Designing a minibinder for the putative mRNA interferase YoeB

The target is the putative mRNA interferase YoeB from Longimicrobium: MEKKPGRTRSGEDAAESPVIDRALIEKRFRMDLLFWISTEPRTALRILKLVEEVIRTPFHGQGKPEALRHDQRGVWARRITEEHRLTYYFVSRQICFAAARYHYR

The starting minibinder is: MESFEERRKRRREARRKFYSELGEVIAEYDADKNEKSDPVKARRRSRRLRTAREIIALFENFSYALVIFQ

A model of the two together, with the target as the first chain:
Amino acid sequence: MEKKPGRTRSGEDAAESPVIDRALIEKRFRMDLLFWISTEPRTALRILKLVEEVIRTPFHGQGKPEALRHDQRGVWARRITEEHRLTYYFVSRQICFAAARYHYR
Amino acid sequence: MESFEERRKRRREARRKFYSELGEVIAEYDADKNEKSDPVKARRRSRRLRTAREIIALFENFSYALVIFQ
């Protein structure tokens, strides 16, 4: 997984996107998505659009992407709403979506 | 057998179907805002749950490439 800090240079650097072969979802994410589609489907649409954006550009974009700390190290979060977060992490060349409901801490 | 390009086309069509079905769920939900009948709303919610399971199954059954290509 690559992160490029903001170095002061104008030329292009090579590829900065991780190579991702698959997107997988955890059981918790499946249940959260089921909740949203059935109860607030516009929020489900936002979540799915965020998922697509995360896959294209995992560390930048909408929802103020943030690397989590402490016991959630390696996990990233994006804001869905004020109360809810989309969380994801990387294993090998796969991105895994962990949750799409509630706010950690 | 299925060529690389046929797989990509099938994946793009699955993505289209995925978002089309979600759009229909949204439209039904918006219509429920004006519905006063509790049994009708309950039936529609139950249908949304079944549709949601189908949508999730589509997502899980297709590779990352189908999700990414727009």

Every structure and every binding outcome here is a computed prediction, not a measurement.

1. What happens with Y19F, which removes a single hydroxyl from the binder's first helix? Y19 lies against the target's L45, K49 and E52 and forms a hydrogen bond with E52. Computed binding goes down sharply, and the variant cannot be placed on the target with confidence. Since phenylalanine keeps the ring, the hydrogen bond is probably an important anchor. The tyrosine stays.

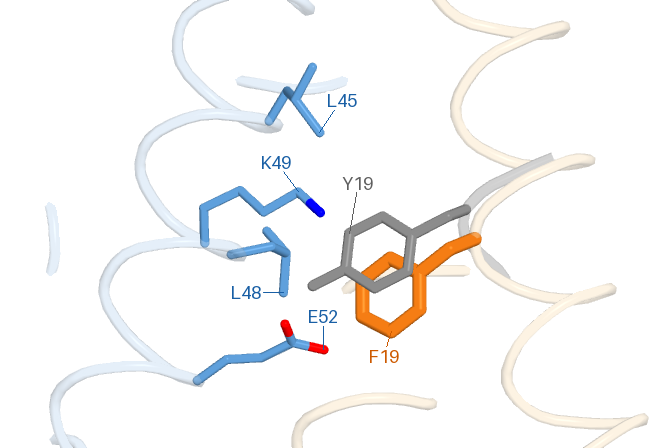
Y19F laid onto the earlier pose, with the old side chain gray, the new one orange and target residues L45, L48, K49 and E52 blue. Only one of the repeated predictions is pictured each time, with dashes for its possible hydrogen bonds; only those that persist from model to model count as bonds in the text.

2. How does F59M fare in the binder's second helix, where F59 rests on the target's I25 and V51? Computed binding is about the same. The methionine meets the target's L33 and L48 instead, and binder V67 picks up target R22. One set of hydrophobic contacts seems to stand in for another, and the change is not kept.

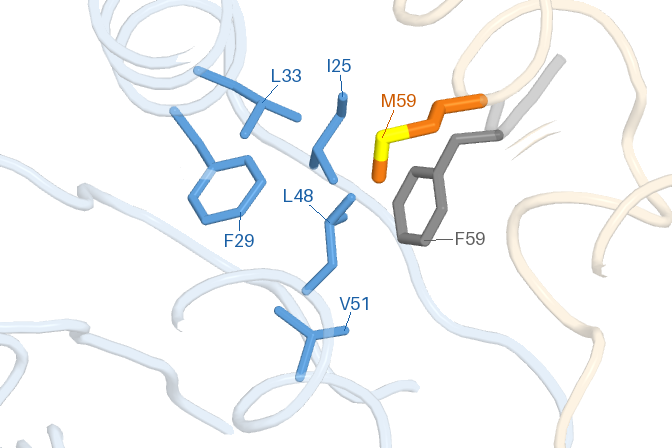
F59M among target residues I25, F29, L33, L48 and V51.

3. What does I56R do to a second-helix position that touches the target's R30, L33 and L34? It sends computed binding down. The arginine retains only L34, the binder moves, and its A52 and E60 lose the target's I37 and I25, respectively. A positive charge likely sits poorly beside these leucines and the positive R30, so I56 remains.

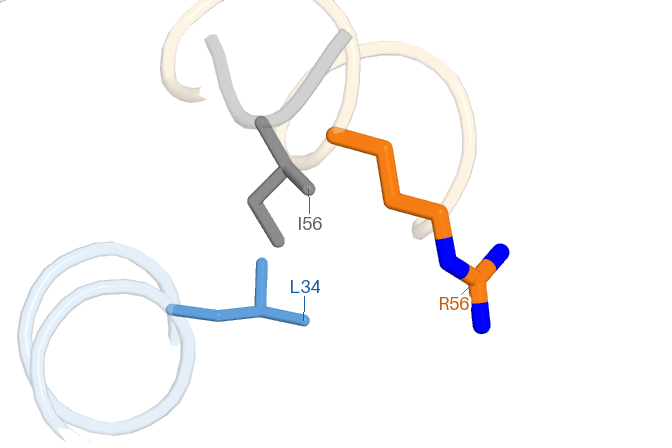
I56R beside target L34, with the old binder laid onto the new pose.

4. The binder's terminal residue, Q70, has no consistent partner on the target, so what comes of Q70K? Computed binding holds level. The lysine reaches target I55, and binder S63 gains a hydrogen bond to the backbone of target A23. These additions apparently count for little, and the starting sequence is still the best design so far.

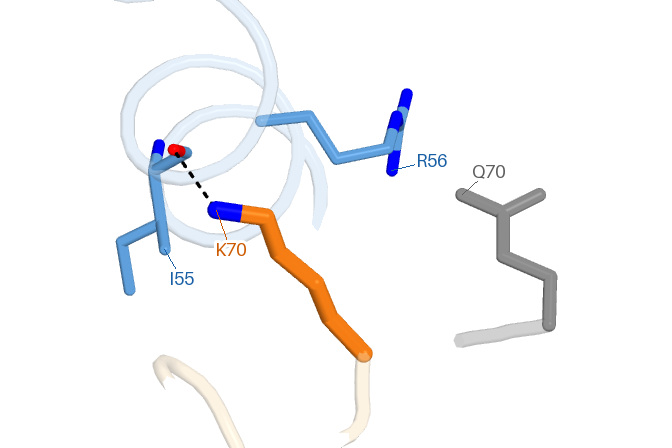
Q70K near target I55 and R56, with the old binder laid onto the new pose.

5. What about R45L+L49K+R53K? In the binder's loop, R45 grazes target S38 and L49 leans on target L34 and S38, while R53 in the second helix just brushes L34. There is no real difference in computed binding. K49 only skims S38, and the other new side chains remain marginal. The binder resettles, gaining among other contacts a backbone hydrogen bond between its L66 and target A23, which may offset the losses. None of the changes is adopted.

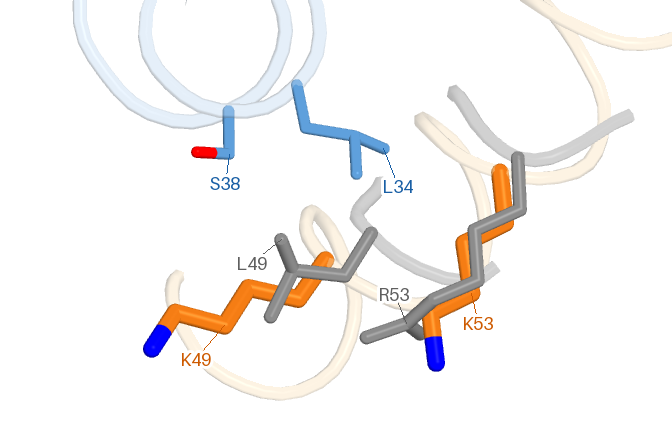
L49K and R53K with target residues L34 and S38.

6. Where does R53P+F59I+L66M take the second helix? Binder R53 is at the fringe of target L34, F59 sits on target I25 and V51, and L66 has no lasting contact. Computed binding goes up, and this becomes the best design so far. In an adjusted pose, I59 lies against the target's L33, L34 and I37, M66 reaches target E52, and P53 stays largely clear. Binder I55 also gains target L34 and S38. A better fit along this hydrophobic stretch is a plausible cause, but no single change can take the credit.

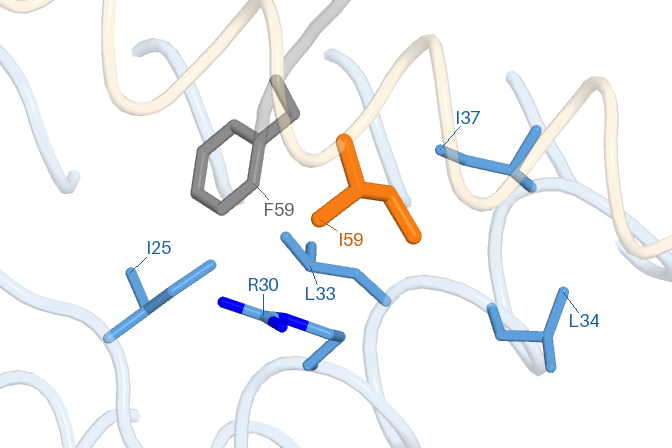
F59I with target I25, R30, L33, L34 and I37, the old binder laid onto the new pose.

7. With those changes carried forward, what follows from Y29E+E60Q+F69Y? Binder Y29 touches the target's T39 and P41 and hydrogen-bonds to the T39 backbone, while E60 and F69 only graze target R30 and D21, respectively. Computed binding goes far down, with no reliable placement of the binder, and the set is dropped. Y29 has the most contact to lose, making it a natural suspect, though the round does not isolate it.

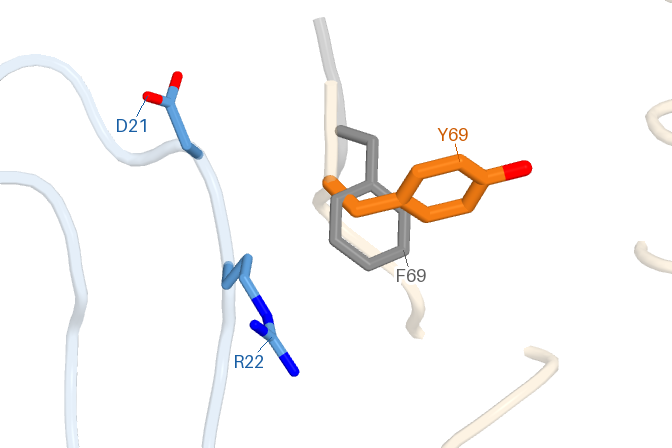
F69Y near target residues D21 and R22.

8. Does R7M matter, early in the binder's first helix, where R7 makes no regular contact with the target? Computed binding is essentially unchanged. The methionine finds no partner either, presumably because the position lies outside the interface, and R7 is retained.

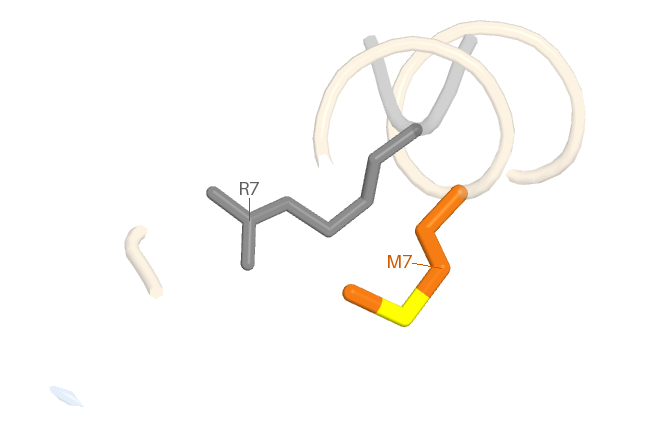
R7M, with no target residue close enough to be drawn.

9. What is the effect of Y19M+V25I+M66Q? Binder Y19 still lies along target L45 and K49 with its hydrogen bond to E52, V25 touches target P41, and M66 touches E52. Computed binding goes down steeply, and no trustworthy complex emerges. Methionine cannot supply the tyrosine's hydroxyl, which fits round 1, although the other changes may contribute. All are discarded.

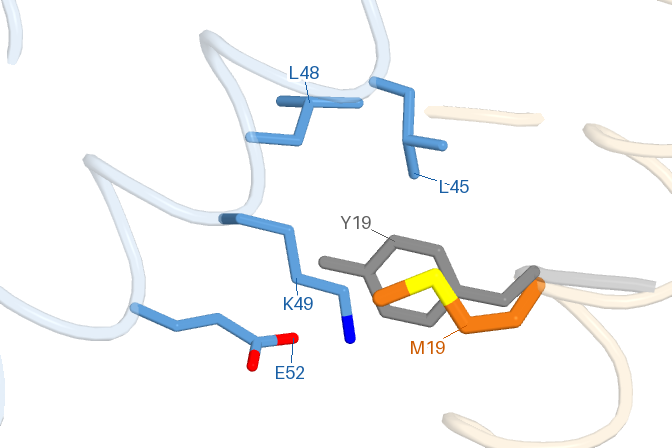
Y19M laid onto the earlier pose, with target L45, L48, K49 and E52.

10. Can the target tell two isomers apart, as in I59L? Binder I59 sits against the target's L33, L34 and I37. Computed binding goes down, so isoleucine stays. Leucine touches the same residues, and the contacts therefore do not explain the result. The position of the side chain's branch may affect how snugly it fits.

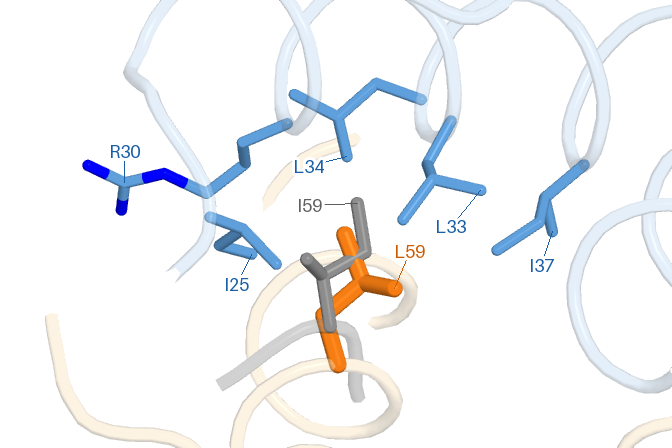
I59L among target residues I25, R30, L33, L34 and I37.

11. How does the binder respond to Y19D+Y29M+I55Q? Its Y19 engages the target's L45, K49 and E52, its Y29 meets T39 and P41, and its I55 covers L34, I37 and S38. Computed binding goes down by a wide margin, leaving the binding geometry uncertain, and the set is rejected. Losing Y19 could be enough, and a polar glutamine facing hydrophobic residues may add to the cost.

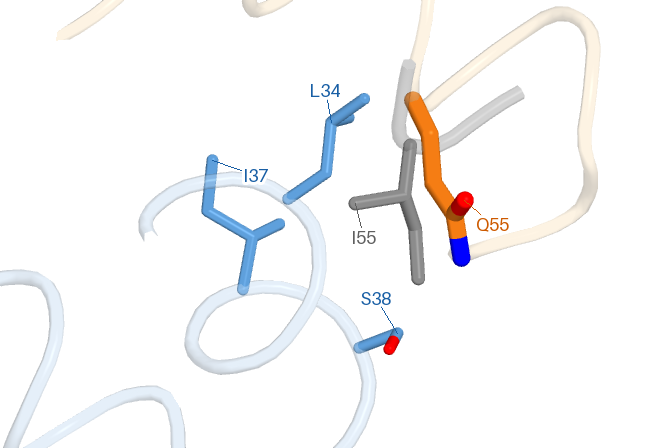
I55Q in the binder, with target residues L34, I37 and S38.

12. What does M66V do, shortening a second-helix side chain that rests against target E52? Computed binding stays about where it was. The valine touches target A23 instead, and binder I59 gains target R30. M66 is kept, but this tolerance suggests that the gain in round 6 does not depend on methionine in particular.

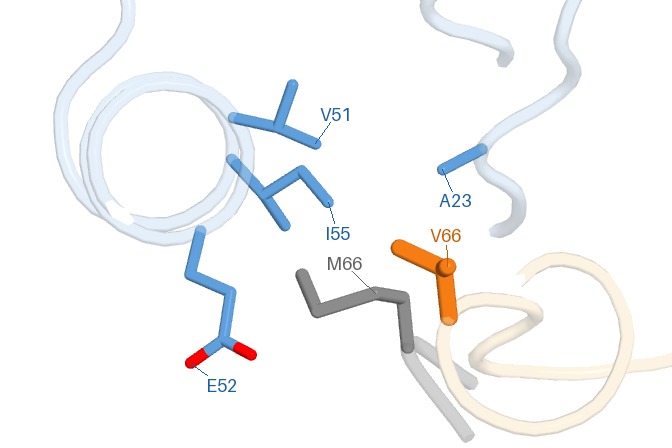
M66V with target residues A23, V51, E52 and I55.

13. And what of I68V, near the end of the same helix, where I68 contacts target A23? Computed binding is much as before. The valine only brushes the target's A23 and I55, and binder F62 loses target V51. These contacts seem to contribute little, and the best design so far keeps I68.

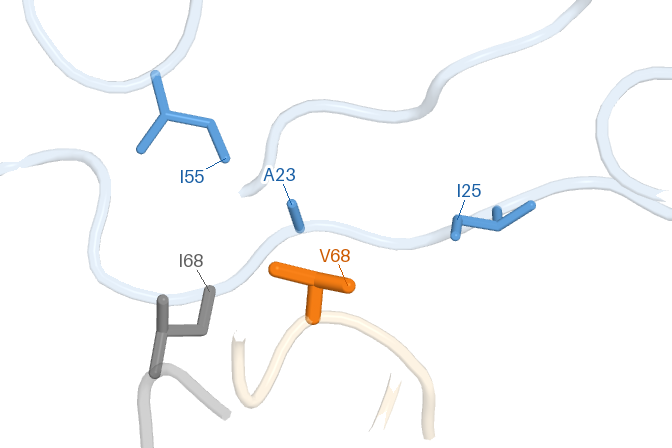
I68V near target A23, I25 and I55, with the old binder laid onto the new pose.

14. What happens with I26R, at a first-helix position that nestles against the target's P41, R42 and L45? Computed binding goes down heavily, and the prediction settles on no dependable pose. A long, positive side chain probably spoils the hydrophobic fit while being repelled by target R42. The change goes no further.

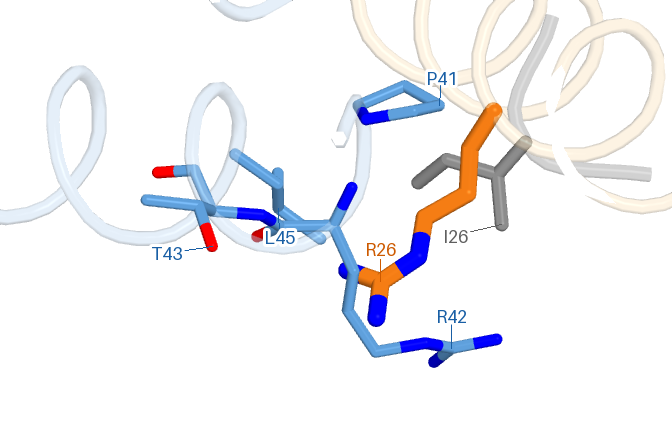
I26R laid onto the earlier pose, with target P41, R42, T43 and L45.

15. What comes of S63M, at a second-helix serine with no persistent target contact? Computed binding goes up sharply, giving a new best design so far. The methionine reaches among the target's A23, L24, I25, V51, I55 and F97, apparently filling a hydrophobic pocket that serine is too small and polar to use. The binder also repositions: its I56 regains target R30, while its V25 leaves target P41 and its Y29 gives up the hydrogen bond to target T39. The pocket seems to repay those losses amply.

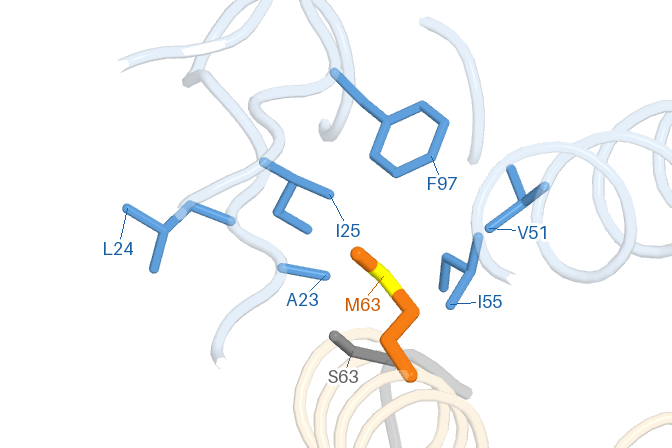
S63M with target A23, L24, I25, V51, I55 and F97, the old binder laid onto the new pose.

16. Building on that design, how does I56D+F62N+M63D fare? Binder I56 touches the target's I25, R30 and L34, F62 lies on target E52, and M63 occupies the pocket. Computed binding goes a long way down. D56 keeps L34 and forms a salt bridge with R30, but N62 and D63 lose hold of the target as the binder moves. Emptying the pocket is likely a major cost, given round 15, and the changes are set aside.

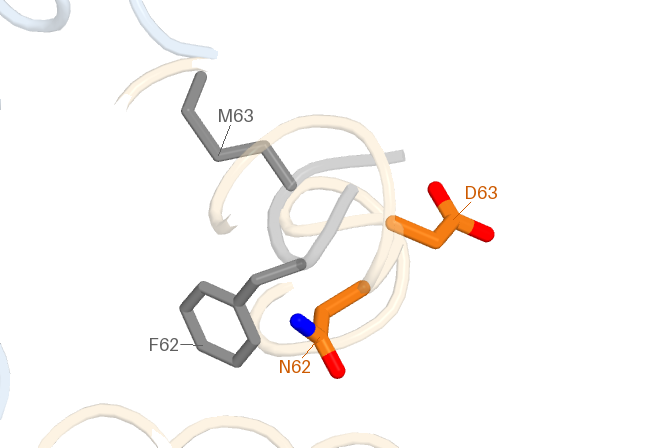
M63D and F62N, with the old binder laid onto the new pose and no target residue close enough to be drawn.

17. What does Y19F+F69L+Q70L bring? Binder Y19 contacts target L45 and K49 and hydrogen-bonds to E52, F69 has no settled partner, and Q70 now hydrogen-bonds to the backbone of target I55. Computed binding goes down sharply, and nothing is kept. F19 lies against target L48 and K49, L70 meets target I55 and R56, and L69 remains unengaged. Both hydrogen bonds are gone, and nonpolar contact apparently cannot replace them, in agreement with Y19F alone.

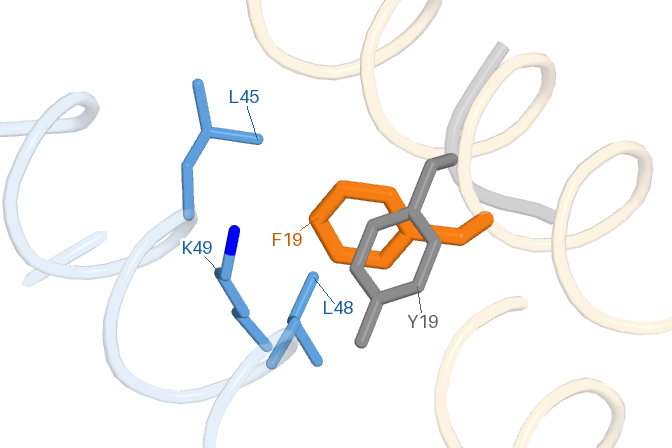
Y19F with target L45, L48 and K49, the old binder laid onto the new pose.

18. Where does R15K+I55F+I56T lead? Binder R15 lies along target E52 and forms a salt bridge with it, binder I55 touches target L34, and I56 spans the target's I25, R30 and L34. Computed binding goes far down. K15 preserves the salt bridge, F55 moves to target I37, and T56 keeps only R30. Binder M63 also loses the target's A23 and I55, so the combination may unseat the second helix. It is not carried forward.

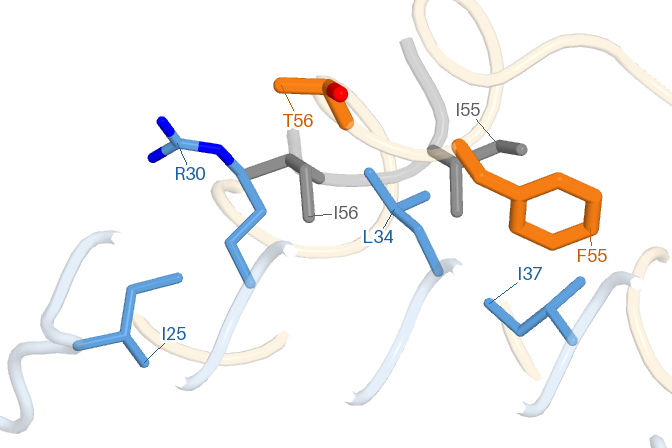
I56T and I55F in the binder, with target I25, R30, L34 and I37.

19. What results from L22Y+I56Y+I59E? Binder L22 rests on the target's I37 and L45, I56 on its I25, R30 and L34, and I59 on its L33 and L48. Computed binding goes down steeply, with no convincing arrangement of the complex, and the changes are dropped. The tyrosines may crowd the interface and the glutamate may bury a charge among leucines, but these effects cannot be separated.

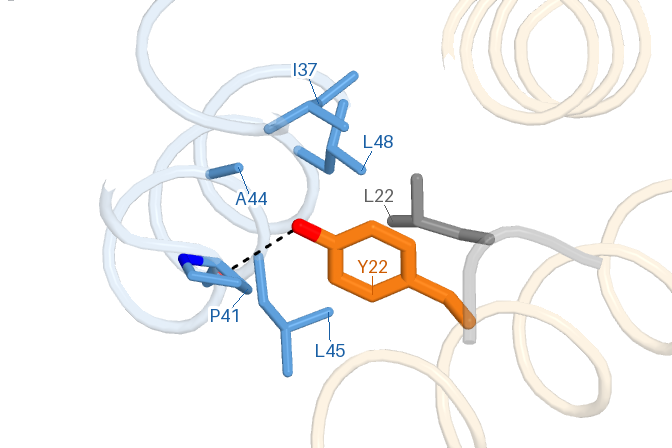
L22Y with target residues I37, P41, A44, L45 and L48.

The best design overall comes from round 15 and carries R53P+F59I+S63M+L66M. Its interface is confidently predicted, and its computed binding is far above that of the start.

Its sequence is: MESFEERRKRRREARRKFYSELGEVIAEYDADKNEKSDPVKARRRSRRLRTAPEIIALIENFMYAMVIFQ

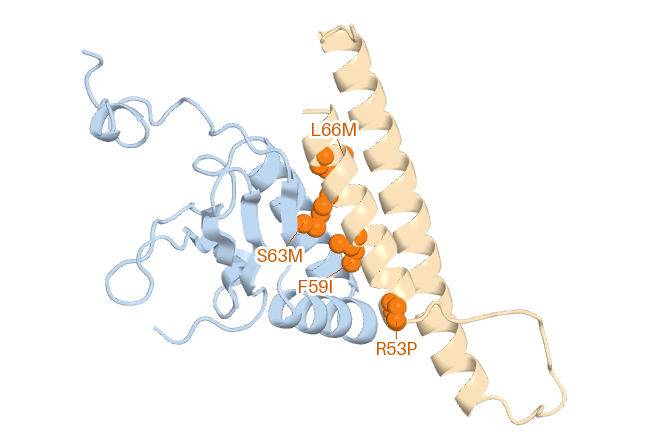
The whole final complex, with the target pale blue, the binder pale orange and the side chains that differ from the start as orange spheres.

What, then, does this target want from a binder? The predictions favor a largely hydrophobic face spread over two helices, with a polar anchor. On the binder's first helix that anchor is Y19, whose ring lies on target L45 and K49 while its hydroxyl bonds to target E52. Binder R15 adds a salt bridge to the same glutamate, and the nonpolar F18, L22 and I26 cover the target's L48, I37, L45 and P41.

On the second helix, the clearest gain comes from a long, flexible hydrophobic side chain at position 63, where methionine enters the pocket around target I25, V51 and F97. The predictions also favor isoleucine at binder positions 56 and 59, near the target's L33 and L34. Shape seems to matter at 59, where even leucine lowers computed binding. Binder positions 7, 66, 68 and 70 each tolerate the single change tried there.

The predictions argue against removing the hydroxyl of binder Y19 and against arginine at binder positions 26 or 56, both of which face a target arginine and hydrophobic residues. Acidic side chains at 59 or 63 also look unfavorable, though that evidence comes only from combined changes.